# Mutating a nanobody against bacterial PurH

The target, from the bacterial bifunctional purine biosynthesis protein PurH: MEALIYAWKAVSVLKSNAIAIAKKDSVLGLGCGQTSRIDAVQLALWKAKKFGHDLTDSVCASDGFFPFRDCIDTLAKNGISAIIQPGGSKNDAECISACNELNIAMVFTGFRHFKH

The starting nanobody: QVQLVESGGGSVQAGGSLRLSCAASGSPLSRYNIGWFRQAPGKEREGVAALIPVLDRTYYANSVKGRFTVSLDNAKNTVYLQMNSLKPEDTALYYCAATLVFDEGSLKPEGFDYWGQGTQVTVSA

Computed backbone of the complex, before any changes:
Amino acid sequence: MEALIYAWKAVSVLKSNAIAIAKKDSVLGLGCGQTSRIDAVQLALWKAKKFGHDLTDSVCASDGFFPFRDCIDTLAKNGISAIIQPGGSKNDAECISACNELNIAMVFTGFRHFKH
Amino acid sequence: QVQLVESGGGSVQAGGSLRLSCAASGSPLSRYNIGWFRQAPGKEREGVAALIPVLDRTYYANSVKGRFTVSLDNAKNTVYLQMNSLKPEDTALYYCAATLVFDEGSLKPEGFDYWGQGTQVTVSA
């Protein structure tokens, strides 16, 4: 199973706002129940690092859209190379630009209404 | 940046098979949504198939489903389109395309950033 699909399935069962960081067949960190998306990102990263995981080329799933590029920038600084998220922010263009600048793969799920 | 070069086009009788290749350089295709598109004379470019390696998923236009198969060889950084049971209506210029940021399942040409030059496929009755 590709890591990005694995992370997407993992985040779907968490309380919003939720972030999962994963590699092949392994969840490295989870952040959930946060009032902001960036806080969920920081929590997931903190937990992954706390357990000594190497995050290089790991992937991130988000159960809700990223409202700004700050989540993308933070994930990139920590070695994340692919992202899956619903999309639907008025700032999607900013997030797209960040991914292209930082050479990060990003998938907008065509199922964002499916998950709401 | 990724650069794409298609090959494998040619002429074939209806019912025949061809395999198209799209060799990539500059970046690993495994990071991209990779699509095959085609354009017949006087028609708009249309999506044929897509492969999304990061999701391990493939998508096919209804007109080719069951006849065409897309695959990726990571070692050669090359994507293939196996075309079986070809019909005269499959005659077109075939393009390989790739994009880093994409809507899952979209076969719209507007969603793809990088394009090859195309390879001609001609299917005679």

The site centred on a target strand running from Ala105 to Phe108, with a helix on one side (Ile96, Cys99, Asn100) and the N-terminal helix (Leu4, Ile5) on the other. The nanobody's CDR3 lay along the strand, making backbone hydrogen bonds, while CDR2 met the N-terminal helix.

Structures and binding effects all came from prediction, and none was measured. Numbering is sequential along each chain, with no antibody scheme. Each variant was compared with the reference, the best design up to that point.

## R31S/D103N/E104I

The binder's Arg31 hydrogen-bonded to the backbone of target Asn103, and its Asp103 grazed target Phe108. Its Glu104 lay against target Val107 and paired backbones with Phe108. What these mutations did, basically, was boost predicted binding greatly, and the variant became the reference.

Binder Ser31 only brushed target Ala105, but binder Asn103 settled on Phe108, and Ile104 added Thr109 while keeping its predecessor's contacts. Removing negative charges from a greasy surface probably helped, though this variant could not apportion the credit.

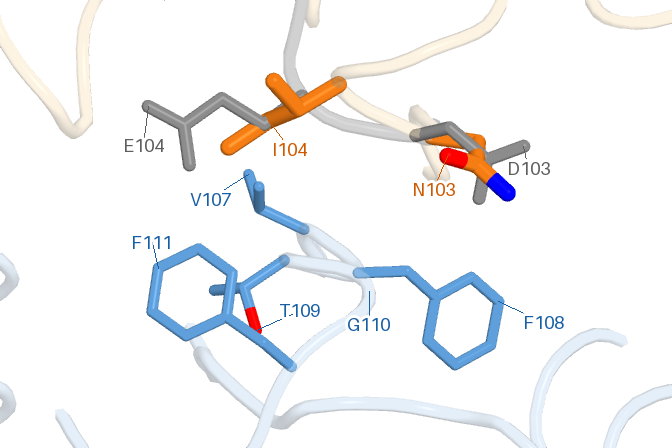
E104I and D103N by target Val107, Phe108 and Thr109, with old side chains gray, new ones orange and target residues blue. In every panel, a dashed line is a polar contact in that particular model; some don't hold up in repeat predictions, and the text doesn't count them.

## N33Y/L100S/N103Y

On the binder, Asn33 skimmed target Met106 and Val107, Leu100 rested on target Asn103 and paired backbones with Met106, and Asn103 touched target Phe108. Judged against the reference, the variant had much poorer predicted binding.

It could not be placed reliably. Either tyrosine may have crowded the strand, or serine may have given up useful packing.

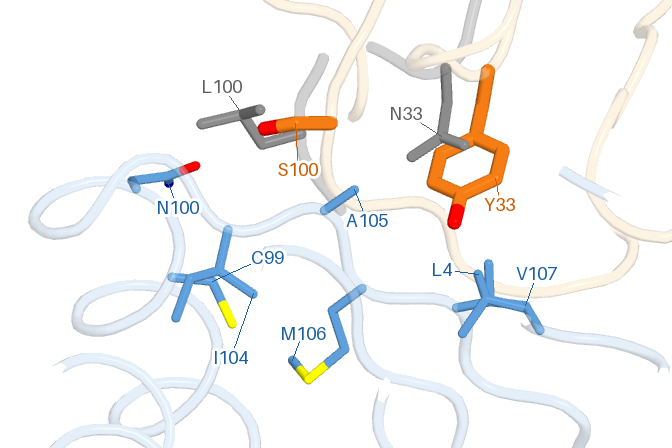
L100S and N33Y near target Asn100, Met106 and Val107.

## V101Y

The binder's Val101 nestled among target Ile96, Cys99, Met106 and Phe108. One would expect the tyrosine variant to bind far more weakly than the reference.

No convincing complex emerged. The hydrophobic pocket between helix and strand was probably too small for an aromatic ring.

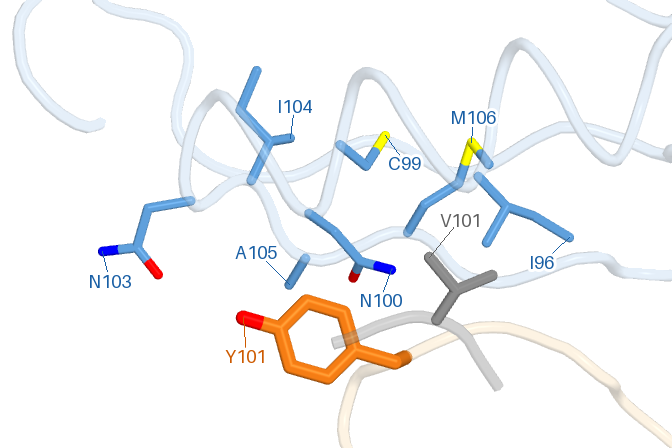
V101Y by target Ile96, Cys99 and Met106.

## L55K

In the binder's CDR2, Leu55 lay against target Leu4, Ile5 and Val107. Predicted affinity with lysine was far below the reference's.

The docking became uncertain, plausibly because these nonpolar neighbours offered nothing to offset burying a charge.

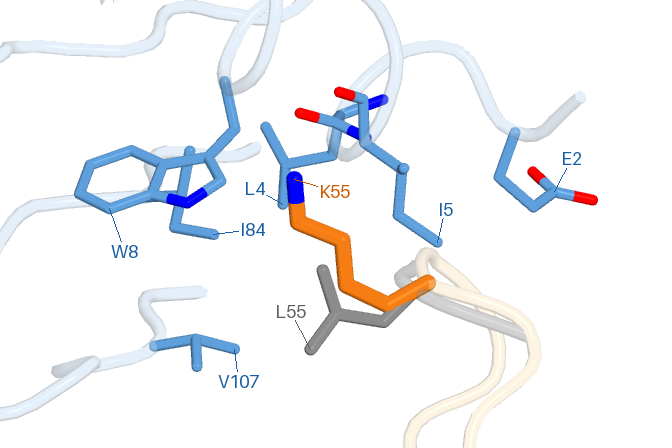
L55K laid onto the earlier design's pose, by target Leu4, Ile5 and Val107.

## I104Y

The binder's Ile104 touched target Val107 and Thr109. Due to I104Y, the modelled interaction was undermined.

Tyrosine kept Val107 and the backbone bond to target Phe108 but lost Thr109, suggesting that a flat ring fitted less well than a branched aliphatic chain.

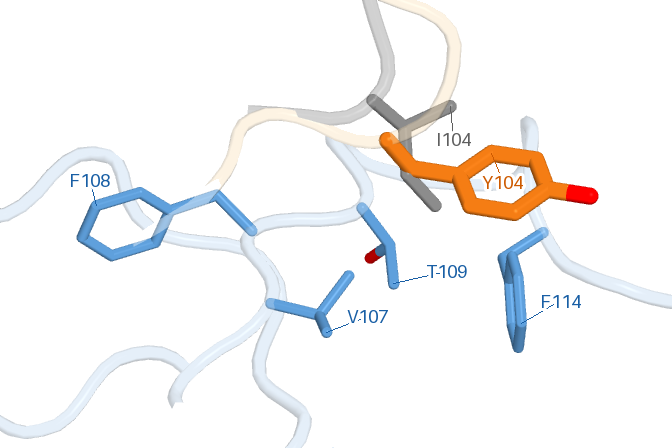
I104Y by target Val107, Phe108 and Thr109.

## S31P/I52V/L100S

The binder's Ser31 and Ile52 brushed target Ala105 and Val107 respectively, while its Leu100 sat on target Asn103. Once these mutations were in, predicted affinity was much lower.

The binding mode was unresolved. L100S had now appeared in two such variants, making it a suspect, although proline could also have distorted CDR1.

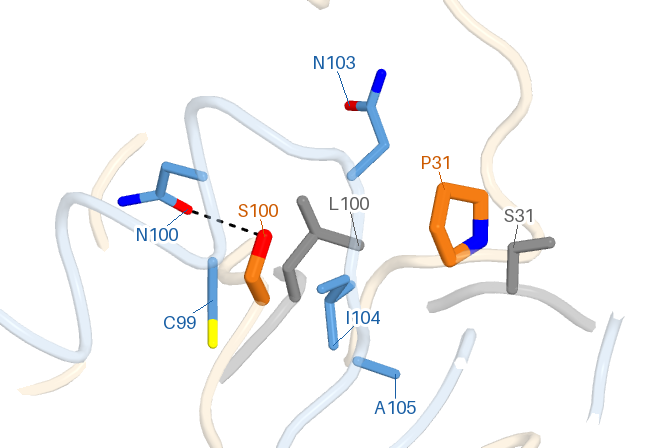
L100S and S31P near target Asn100, Asn103 and Ala105.

## N33R/D56N/D113I

The binder's Asn33 skimmed target Met106 and Val107, its Asp56 sat against the like-charged target Glu2, and its Asp113 grazed target Asn100. The net effect was a sharp reduction in predicted binding.

No dependable pose was found. Any relief of charge repulsion may have been outweighed by a long arginine beside the strand, but no mutation was tested alone.

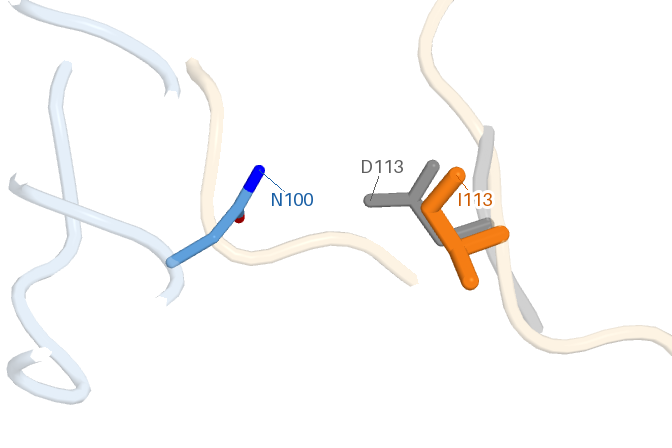
D113I laid onto the earlier design's pose, beside target Asn100.

## N103L

The binder's Asn103 rested on target Phe108. Judged against the reference, leucine conferred greatly diminished binding in the prediction.

It still lay on Phe108, normally a good partner for leucine, so the contacts did not explain the drop.

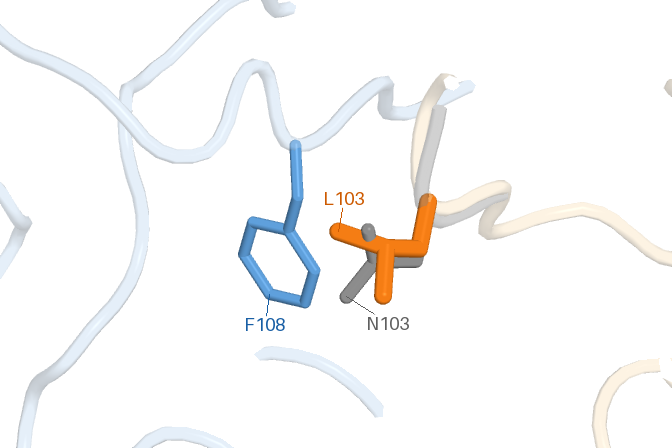
N103L beside target Phe108.

## F112K

The binder's Phe112, late in CDR3, had no consistent contact with the target. One would expect the lysine variant to bind far more tightly, and it became the reference.

Lys112 lay against target Asn100 and hydrogen-bonded to it through its own backbone. The pose shifted too: binder Leu55 traded target Val107 for Ile84, binder Asp56 reached target Met1, and binder Glu110 met target Phe108. The gain may therefore have come from reseating the loop rather than from the charge itself.

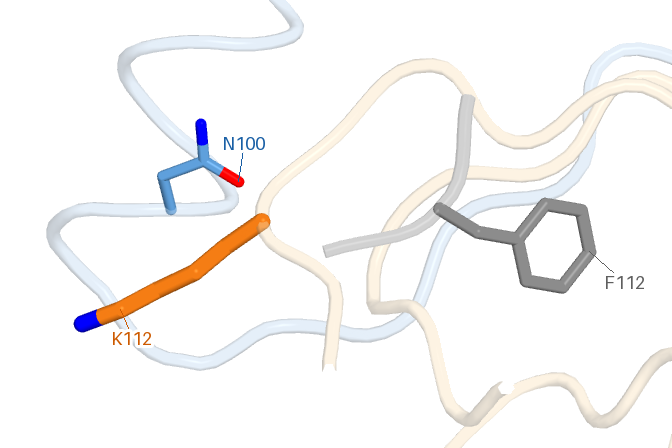
F112K beside target Asn100, with the old binder laid onto the new pose.

## G111N

The binder's Gly111 lightly touched target Ile96 and Asn100. With asparagine there, predicted affinity was lower than the reference's.

Asn111 made the same faint contacts, but binder Lys112 lost Asn100 and binder Val101 lost target Cys99. Binder Glu110 gained Ile96, while binder Arg57 neared the like-charged target Lys9. A side chain here probably nudged the loop out of position.

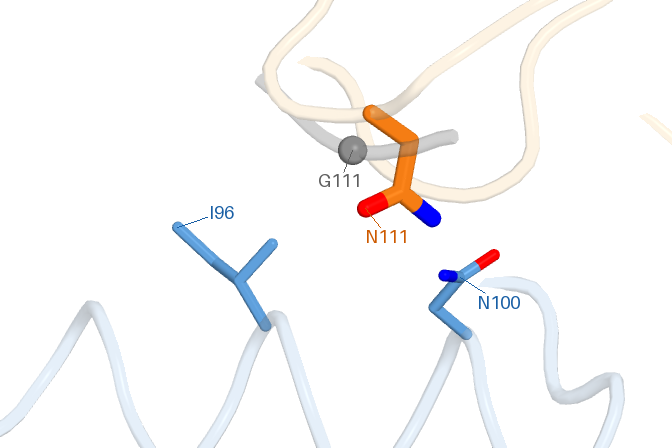
G111N by target Ile96 and Asn100.

## N103D/G105E/K112Y

The binder's Asn103 lay on target Phe108, its Gly105 grazed that ring, and its Lys112 held target Asn100. These mutations severely undermined the modelled interaction.

The complex was too uncertain to read. Two of the mutations reversed or replaced changes from earlier gains, which may explain the loss.

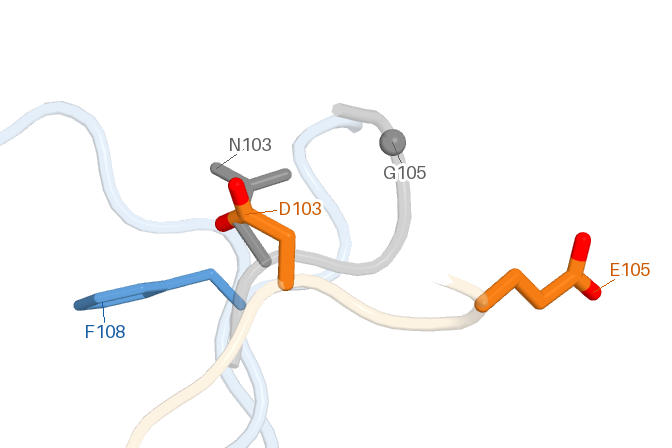
N103D and G105E near target Phe108.

## I104E

This mutation restored the starting glutamate where the binder's Ile104 covered target Val107 and Thr109. Once it was in, predicted affinity fell.

Glu104 kept Thr109 and the backbone bond but let go of Val107. Binder Asn103 also left target Phe108, though binder Leu100 gained target Asn100. This supported the idea that nonpolar packing at position 104 contributed to the first variant's gain.

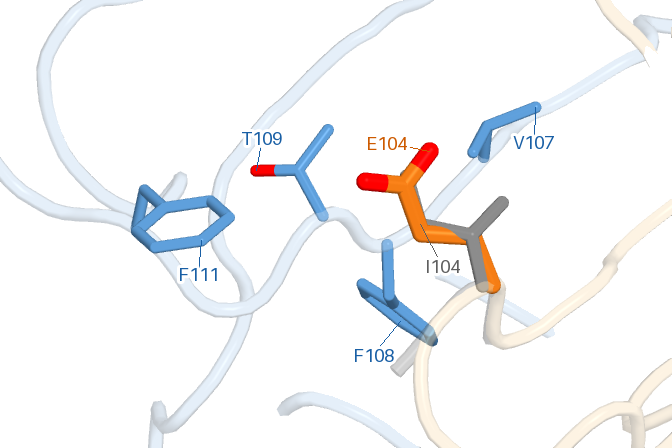
I104E by target Val107, Phe108 and Thr109.

## G105E

The binder's Gly105 made only glancing contact with target Phe108. What glutamate did here, basically, was boost predicted binding, and the mutation was carried into a new reference.

Glu105 brushed target Phe108, Thr109 and Gly110, contacts too light to explain the gain clearly. The result did suggest that the trouble in N103D/G105E/K112Y lay with the other mutations.

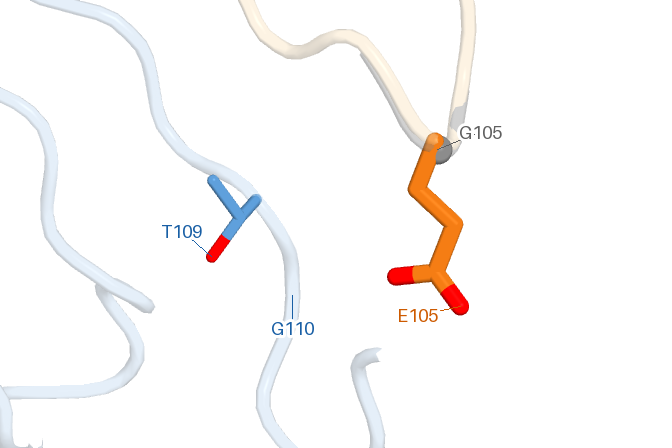
G105E by target Thr109 and Gly110.

## K112R

The binder's Lys112 lay against target Asn100 and hydrogen-bonded to it. Judged against the reference, arginine conferred much weaker predicted binding.

Arg112 found no lasting contact, and the pose moved. Binder Asn33 lost its hydrogen bond to the backbone of target Met106, binder Ile52 left target Val107, and CDR2 slid toward target Leu4, putting its Asp56 near target Glu2 again. Positive charge was apparently not enough, and lysine's slimmer tip may have mattered.

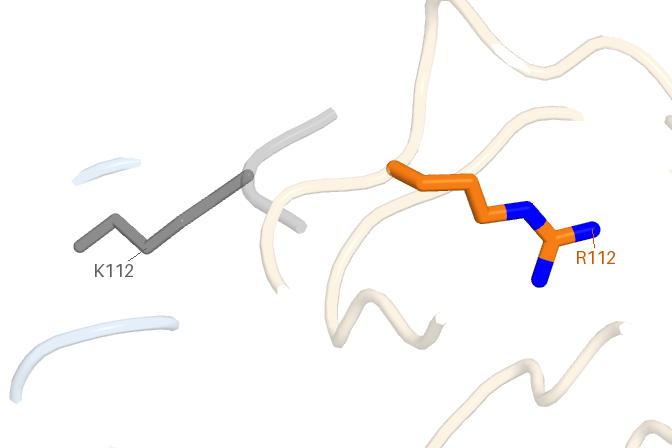
K112R, with the old binder laid onto the new pose and no target residue close enough to draw.

## G111H

The binder's Gly111 still just brushed target Ile96 and Asn100. One would expect the histidine variant to bind far more weakly.

His111 pressed on Asn100, but binder Lys112 lost that residue and binder Val101 lost target Cys99. Asparagine had caused the same losses, which suggested there was little room for a side chain.

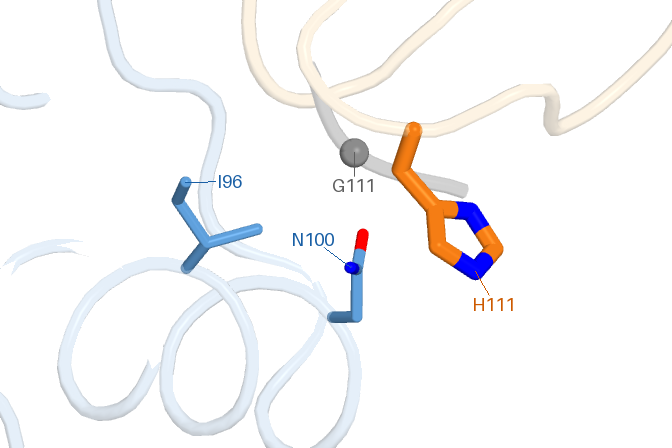
G111H by target Ile96 and Asn100.

## N33Y/D56E/R57F

The binder's Asn33 hydrogen-bonded to the backbone of target Met106, while its Asp56 and Arg57 touched target Met1 and Ile5 respectively. The variant's predicted affinity was far below the reference's.

It had no trustworthy pose, like every variant that enlarged residue 33. Crowding at the strand was plausible, but other mutations always came along.

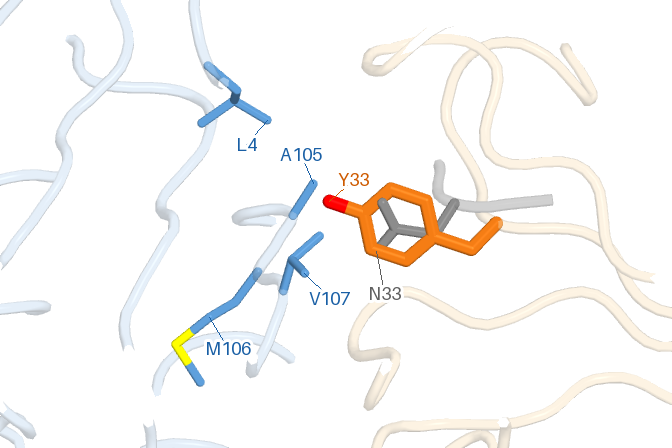
N33Y near target Ala105, Met106 and Val107.

## I104L

The binder's Ile104 sat on target Val107 and Thr109, pairing backbones with Phe108. With I104L, the modelled interaction was essentially undisturbed, and the reference kept isoleucine.

Leucine preserved all those contacts, so aliphatic character and size seemed to matter more than exact branching.

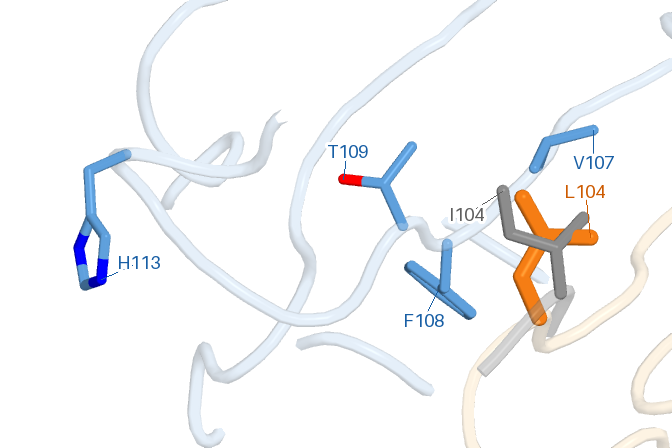
I104L by target Val107, Phe108 and Thr109.

## The final design

The best design combined R31S/D103N/E104I/G105E/F112K. It had a confidently modelled interface and was predicted to bind far better than the start.

Its sequence: QVQLVESGGGSVQAGGSLRLSCAASGSPLSSYNIGWFRQAPGKEREGVAALIPVLDRTYYANSVKGRFTVSLDNAKNTVYLQMNSLKPEDTALYYCAATLVFNIESLKPEGKDYWGQGTQVTVSA

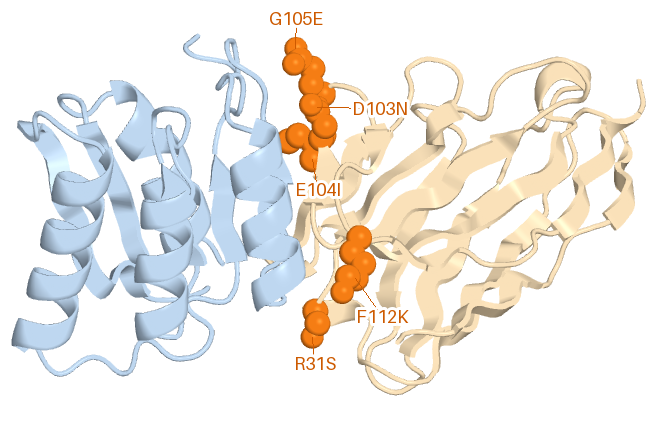
The final complex, with the target pale blue, the binder pale orange and side chains that differ from the start as orange spheres.

## What this target wants

The predictions favored a CDR3 whose residues 100, 102 and 104 paired backbones with target Met106 and Phe108. Around that spine, they favored compact valine at binder position 101, in the pocket by target Ile96 and Cys99, and isoleucine or leucine at 104, over target Val107 and Thr109. Binder position 103 did better with asparagine than leucine, and 105 with glutamate than glycine.

At target Asn100, the preferred binder pair was Gly111 and Lys112. In CDR2, the preference was for nonpolar Leu55, which ended up against target Trp8 and Ile84. Binder Asn33 and Leu100 also looked worth keeping, though they were only changed in combinations.

The changes to avoid in the binder, by these predictions, were tyrosine at 101 or 104, lysine at 55, glutamate at 104, added bulk at 111, and even the seemingly conservative arginine at 112.